Student: Which surface of the target does the binder cover?

Tutor: The target is a long-chain-fatty-acid--CoA ligase from Methanosarcina horonobensis, possibly just one domain of it. The binder, a nanobody, lies along one helix and reaches a neighbouring helix, a short strand and a loop. The structures and outcomes we discuss all come from computation, with no measured affinities behind them.

Student: Here is the target: METDAHITERARKTPQNIALEEGKNSISCSCLENGINAIASYLKDFKHCRFAILAESGIQYAKLLLAIYRSENISVPLPIEFPRFSLGQLSVKVLL

And here is the starting nanobody: EVQLVESGGGLVQAGGSLRLSCVASGITSSLNFAAWYRQPPGNERDWVATIIFDKTYYADSVKGRFTVSRDNAKNTLYLQMNSLEPEDTATYYCWDDNRLIWGQGTLVTVSS

A model of the two together, with the target as the first chain:
Amino acid sequence: METDAHITERARKTPQNIALEEGKNSISCSCLENGINAIASYLKDFKHCRFAILAESGIQYAKLLLAIYRSENISVPLPIEFPRFSLGQLSVKVLL
Amino acid sequence: EVQLVESGGGLVQAGGSLRLSCVASGITSSLNFAAWYRQPPGNERDWVATIIFDKTYYADSVKGRFTVSRDNAKNTLYLQMNSLEPEDTATYYCWDDNRLIWGQGTLVTVSS
Repeated sequence: METDAHITERARKTPQNIALEEGKNSISCSCLENGINAIASYLKDFKHCRFAILAESGIQYAKLLLAIYRSENISVPLPIEFPRFSLGQLSVKVLL
Repeated sequence: EVQLVESGGGLVQAGGSLRLSCVASGITSSLNFAAWYRQPPGNERDWVATIIFDKTYYADSVKGRFTVSRDNAKNTLYLQMNSLEPEDTATYYCWDDNRLIWGQGTLVTVSS
């Protein structure tokens, strides 16, 4: 994925530059890359699994989305208000 | 309101050991996703190690020498640094990946 390759490239070239901002929160290119890799490594034992994403923060949502992609899994974005009870009815694993 | 405070830095001879601490204060949710970074003098801040739940990950340059751990009861992240080399000289920073905040840093100087 070209967008994902740009994140890695920017972490190498401009590690201290701000990659994403949301309100008062921001994350540098290197922190974003390393965060995505840590989550992806945590998910590496799953392949082609569907993961539901229930994150309030756009930065955290982006990290989870890209980590699912890097670990060769499938994202299922859900609104944060999605009932936790109903998650058991889906054929998905959950990331919060 | 959440703050990270690193401690344990200092001067140590090559081959020696140090343990760094990072204490999280404020609302007492755990440091489930946190990392150590270091900034050598005159250089950029480099990733050292990450802990995410029960898993740990290390930069190649520190594998086998450094160990990250967490004490949830104390809301404290540790970095055990063994077999220190002069190239490990840096200011070490704690990073909370969930809250997107840095600590103030603690200086480690390794003399030959």

I number each chain sequentially, without an antibody scheme. Each step mutates the reference, meaning the best design so far. How is binding affected by Phe33Val in the nanobody's CDR1?

Tutor: Negatively, and by a large predicted margin. Phe33 rests against Gly35, Ala38 and Ile39 on the target's helix. With valine, no reliable binding arrangement emerges. Glycine and alanine leave a shallow hollow on a helix, which a broad ring can probably fill better than a short branch.

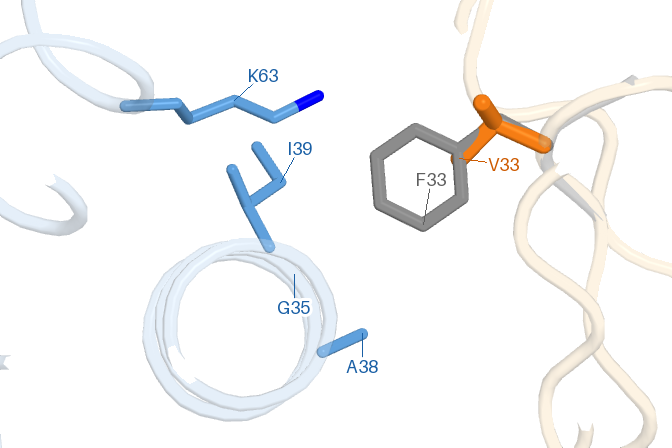
Phe33Val overlaid on the reference pose near target Gly35, Ala38 and Ile39, with the old side chain gray, the new one orange and target residues blue. The close-ups each come from a single predicted structure, whose polar contacts are dashed; the description keeps to bonds found in a majority of the models.

Student: True or false: Leu100Thr, in CDR3, would outperform the reference.

Tutor: False, it is predicted to underperform badly. Leu100 nestles against the target's Asn25 and Ile59, while the variant has no dependable placement. Threonine is shorter and more polar, so it may give up nonpolar contact with Ile59.

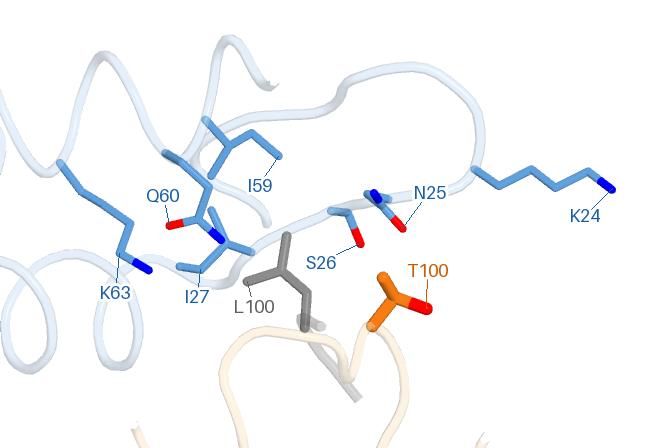
Leu100Thr overlaid on the reference pose near target Asn25 and Ile59.

Student: Does Trp95Leu, also in CDR3, weaken the interaction?

Tutor: Yes, the modelled interaction weakens sharply. Trp95 covers the target's Ile27 and Cys31, bridging the strand and the helix. The leucine variant's position is too uncertain to assign contacts. Leucine is hydrophobic too, but presumably too small to replace the double ring.

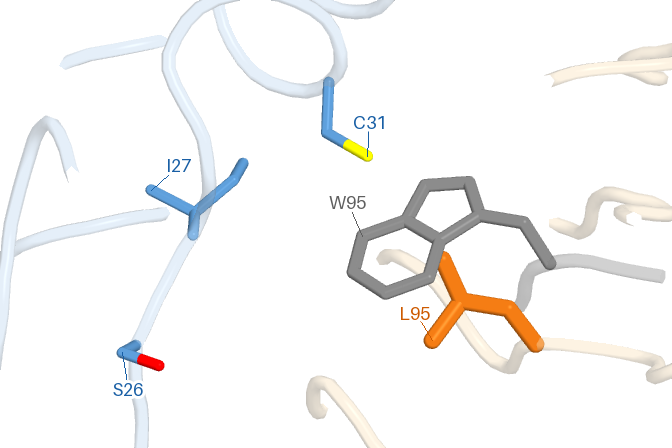
Trp95Leu beside target Ser26, Ile27 and Cys31.

Student: What does Ile52His in CDR2 do to binding?

Tutor: It greatly harms predicted binding. Ile52 touches the target's Ile39 and Tyr42, and with histidine the complex is not convincingly placed. A polar ring may be a poor match for this largely hydrophobic patch.

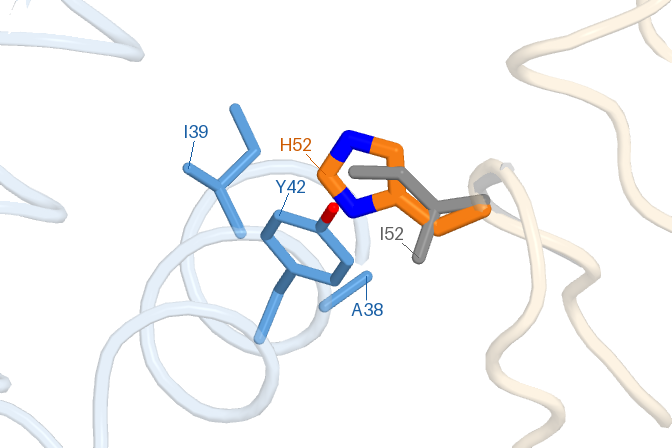
Ile52His overlaid on the reference pose near target Ala38, Ile39 and Tyr42.

Student: True or false: Phe53Tyr, next door, would beat the reference.

Tutor: True, it is predicted to bind better, and it becomes the new reference. Both rings lie against the target's Tyr42, so the contacts don't explain the gain. Tyrosine keeps the aromatic surface and adds a hydroxyl capable of hydrogen bonding, though no such bond appears at this step.

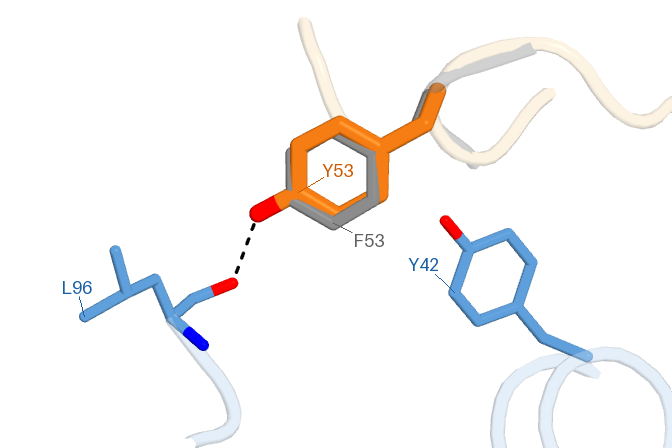
Phe53Tyr beside target Tyr42 and Leu96.

Student: With Tyr53 carried forward, does Phe33Ser weaken the interaction?

Tutor: Yes, the prediction is far weaker. The ring that covers the target's Gly35, Ala38 and Ile39 is gone, and no trustworthy arrangement replaces it. Small, polar serine probably leaves that hollow unfilled, as valine may.

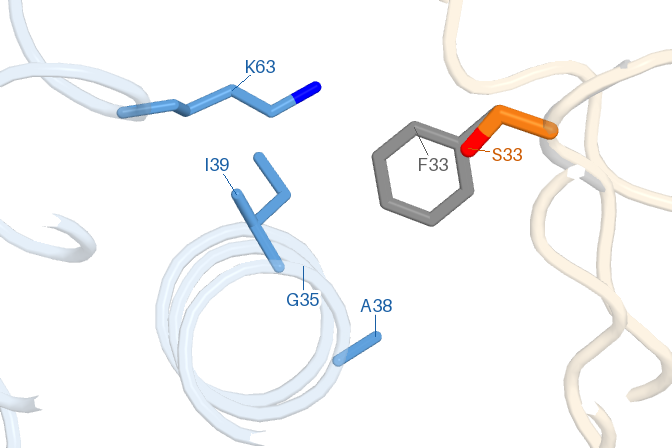
Phe33Ser overlaid on the reference pose near target Gly35, Ala38 and Ile39.

Student: How is binding affected by Asp97Tyr in CDR3?

Tutor: Very negatively, the prediction says. Asp97 forms a salt bridge with the target's Lys63, along with hydrogen bonds involving backbone atoms to Gln60 and Lys63. The variant finds no clear docking position. Tyrosine removes the negative charge and adds bulk, and either could be responsible.

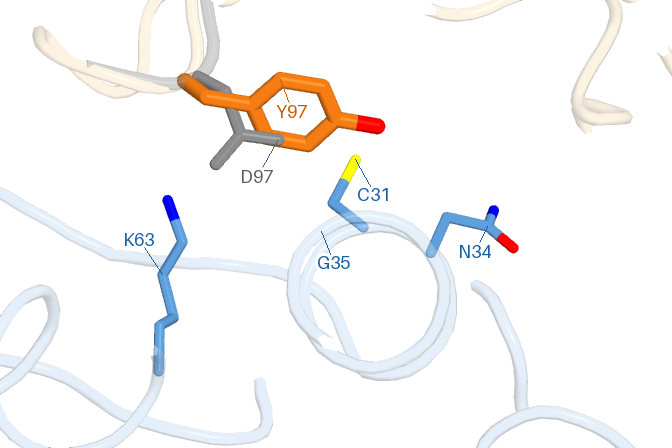
Asp97Tyr overlaid on the reference pose near target Cys31, Gly35 and Lys63.

Student: True or false: Phe33Val would outperform the reference now that Tyr53 is present.

Tutor: False, it is again expected to fall far short. Without phenylalanine over the target's Gly35, Ala38 and Ile39, the placement remains unreliable. The gain at position 53 apparently cannot make up for that ring.

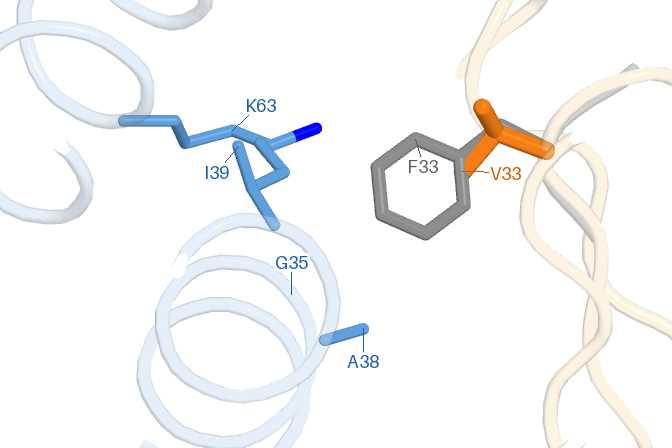
Phe33Val overlaid on the Tyr53 design's pose near target Gly35, Ala38 and Ile39.

Student: Does Trp95Glu weaken the interaction?

Tutor: Yes, the computed interaction is much weaker. Tryptophan's cover over the target's Ile27 and Cys31 gives way to an unresolved interface. Burying a carboxylate against nonpolar side chains is usually costly, but uncharged leucine also fares badly, so losing the ring may be enough.

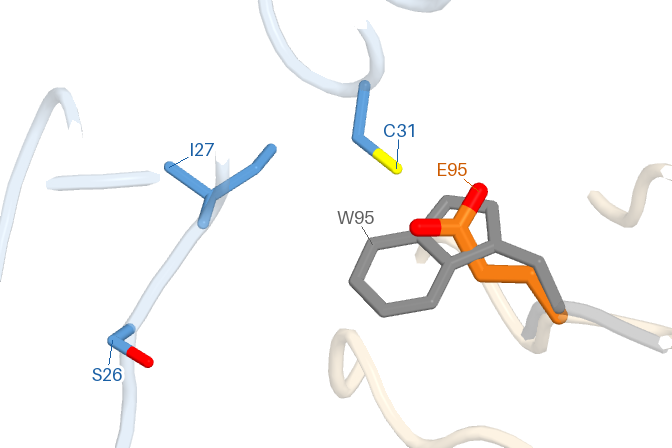
Trp95Glu overlaid on the reference pose near target Ile27 and Cys31.

Student: What is the effect of Asp97Thr on binding?

Tutor: A large predicted loss. Neutral threonine cannot keep the salt bridge to the target's Lys63, and the complex has no well-defined arrangement. Since a small replacement fares poorly just as a bulky one does, the missing charge is the simplest shared explanation.

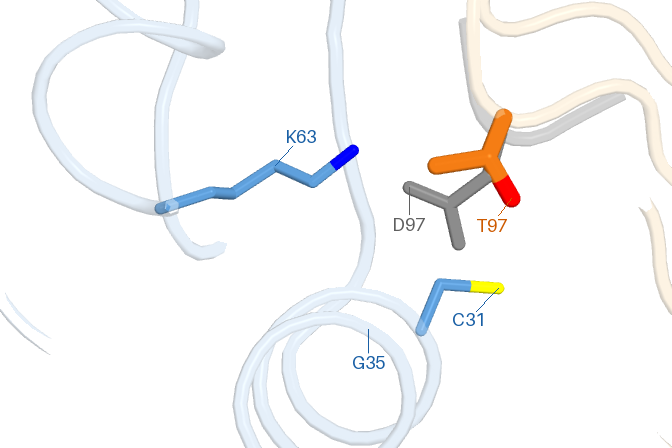
Asp97Thr overlaid on the reference pose near target Cys31, Gly35 and Lys63.

Student: True or false: Trp95Ile would improve on the reference.

Tutor: False, it is predicted to do far worse. The variant offers no credible contacts in place of tryptophan's with the target's Ile27 and Cys31. Taken with leucine and glutamate, this suggests that the site needs a broad, flat side chain, and that hydrophobicity alone is insufficient.

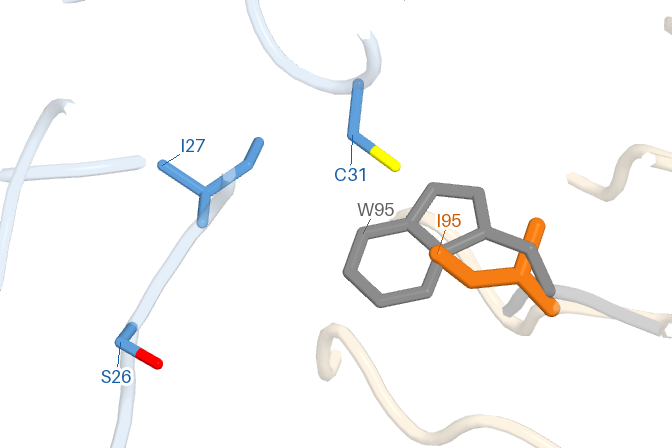
Trp95Ile overlaid on the reference pose near target Ile27 and Cys31.

Student: Does Thr50Ile in CDR2 weaken the interaction?

Tutor: Yes, the expected weakening is severe. Thr50 only grazes the target's Ala38, yet the isoleucine variant cannot be placed with confidence. So slight a contact doesn't explain the result. The larger side chain might crowd the interface, or the lost hydroxyl might matter within the nanobody.

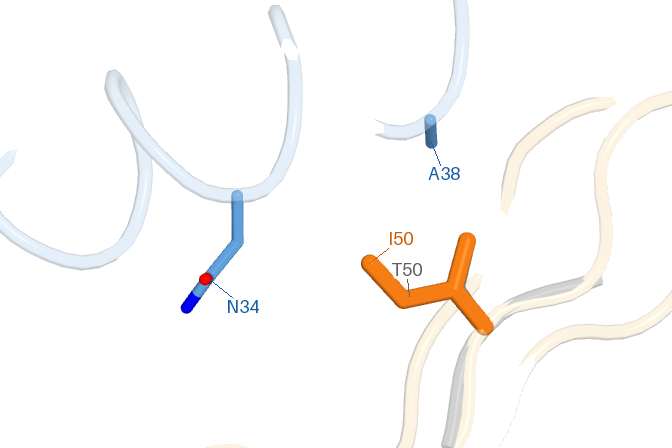
Thr50Ile overlaid on the reference pose near target Asn34 and Ala38.

Student: How is binding affected by Ile52Val?

Tutor: Negatively in the prediction, though less so than by histidine. In the current reference, Ile52 touches only the target's Ile39. Valine loses that contact and meets Ala38 and Tyr42 instead. Elsewhere, the nanobody's Thr50 settles against Ala38, while its Glu44 leaves the target's Pro15. The shorter side chain may let the nanobody shift into a poorer fit.

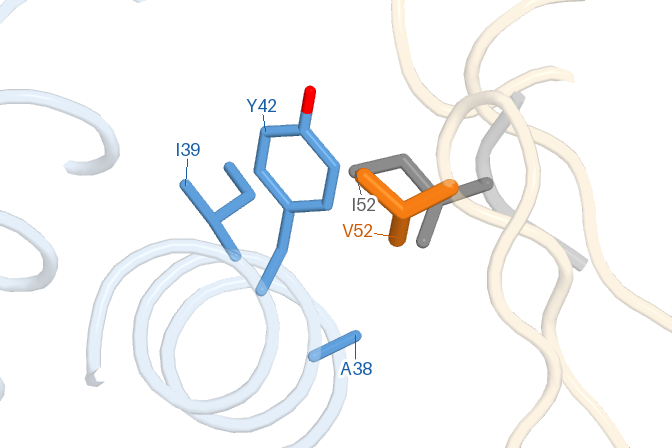
Ile52Val beside target Ala38, Ile39 and Tyr42.

Student: True or false: Leu100Ile would outperform the reference.

Tutor: False, its predicted binding is much poorer. Leucine sits against the target's Asn25 and Ile59, whereas its isomer yields no dependable complex. Isoleucine and threonine both branch right next to the backbone, so shape may matter more than the polarity we suspected earlier.

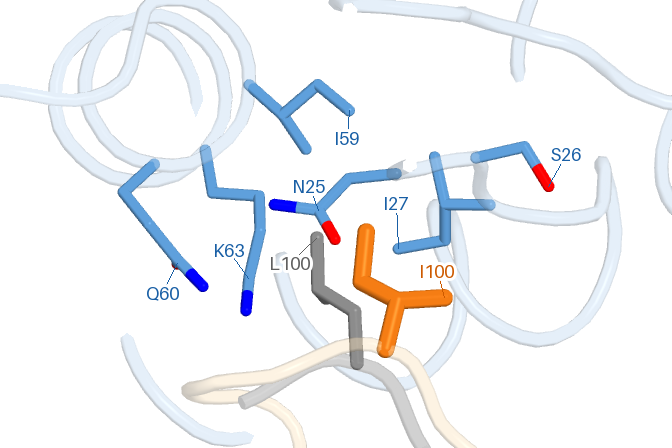
Leu100Ile overlaid on the reference pose near target Asn25 and Ile59.

Student: Does Tyr53Met weaken the interaction?

Tutor: Yes, it weakens the modelled interaction greatly. Tyr53 leans on the target's Tyr42, and with methionine the docking is uncertain. Both phenylalanine and tyrosine support a complex, which suggests that Tyr42 prefers a rigid aromatic partner to a flexible chain.

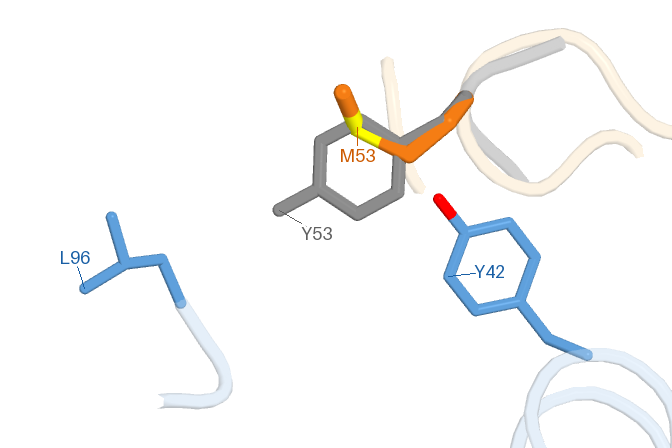
Tyr53Met overlaid on the reference pose near target Tyr42 and Leu96.

Student: What does Ile52Leu do to binding?

Tutor: It improves predicted binding and becomes the reference. Where Ile52 touches just the target's Ile39, Leu52 reaches both Ile39 and Tyr42. Leucine is equally large and nonpolar but branches farther out, which may help it span the pair. The starting design's isoleucine also touches both, so fit probably matters beyond simply making contact.

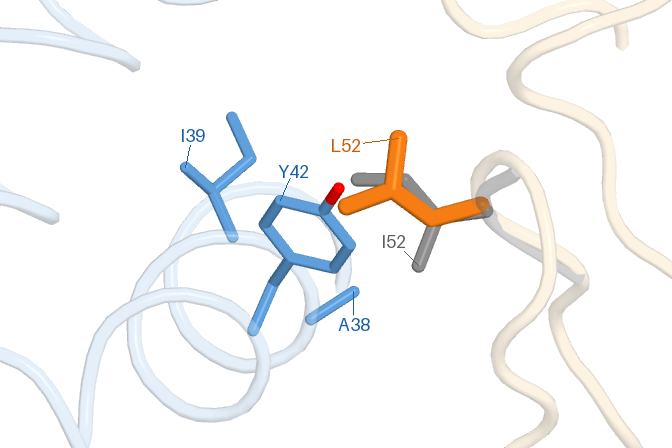
Ile52Leu beside target Ala38, Ile39 and Tyr42.

Student: Which design is best overall?

Tutor: The one carrying Phe53Tyr and Ile52Leu. It is predicted to bind far better than the start, although confidence in its interface is only moderate. In this model, Tyr53 also hydrogen bonds to the backbone of the target's Leu96.

Its sequence is: EVQLVESGGGLVQAGGSLRLSCVASGITSSLNFAAWYRQPPGNERDWVATILYDKTYYADSVKGRFTVSRDNAKNTLYLQMNSLEPEDTATYYCWDDNRLIWGQGTLVTVSS

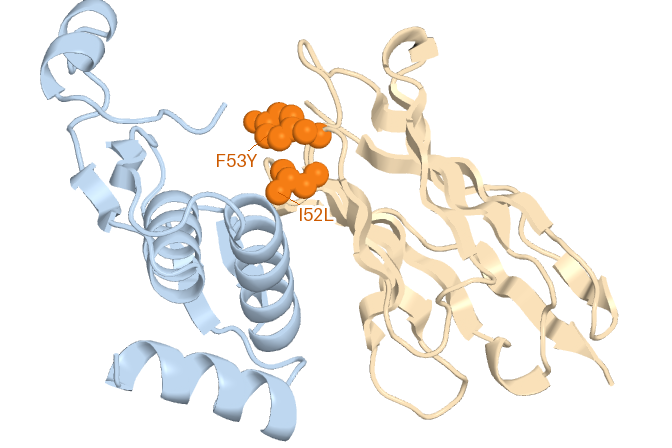
The whole final complex, with the target pale blue, the nanobody pale orange, and Leu52 and Tyr53 as orange spheres.

Student: So what does this target want from a binder?

Tutor: The predictions favor large rings at two nonpolar patches: Phe33 over the target's Gly35, Ala38 and Ile39, and Trp95 over its Ile27 and Cys31. Around the target's Tyr42, they favor leucine at binder position 52 and an aromatic at 53, preferably tyrosine. They also favor Asp97 opposite the target's Lys63, and Leu100 against its Asn25 and Ile59. The nanobody's Tyr37, Trp47, Tyr57 and Trp102 add contacts along the helix, but their importance is untested.

The changes to avoid, on these predictions, are shrinking the rings at 33 and 95, removing the ring at 53 or the charge at 97, and putting histidine or valine at 52, isoleucine at 50, or a side chain that branches next to the backbone at 100.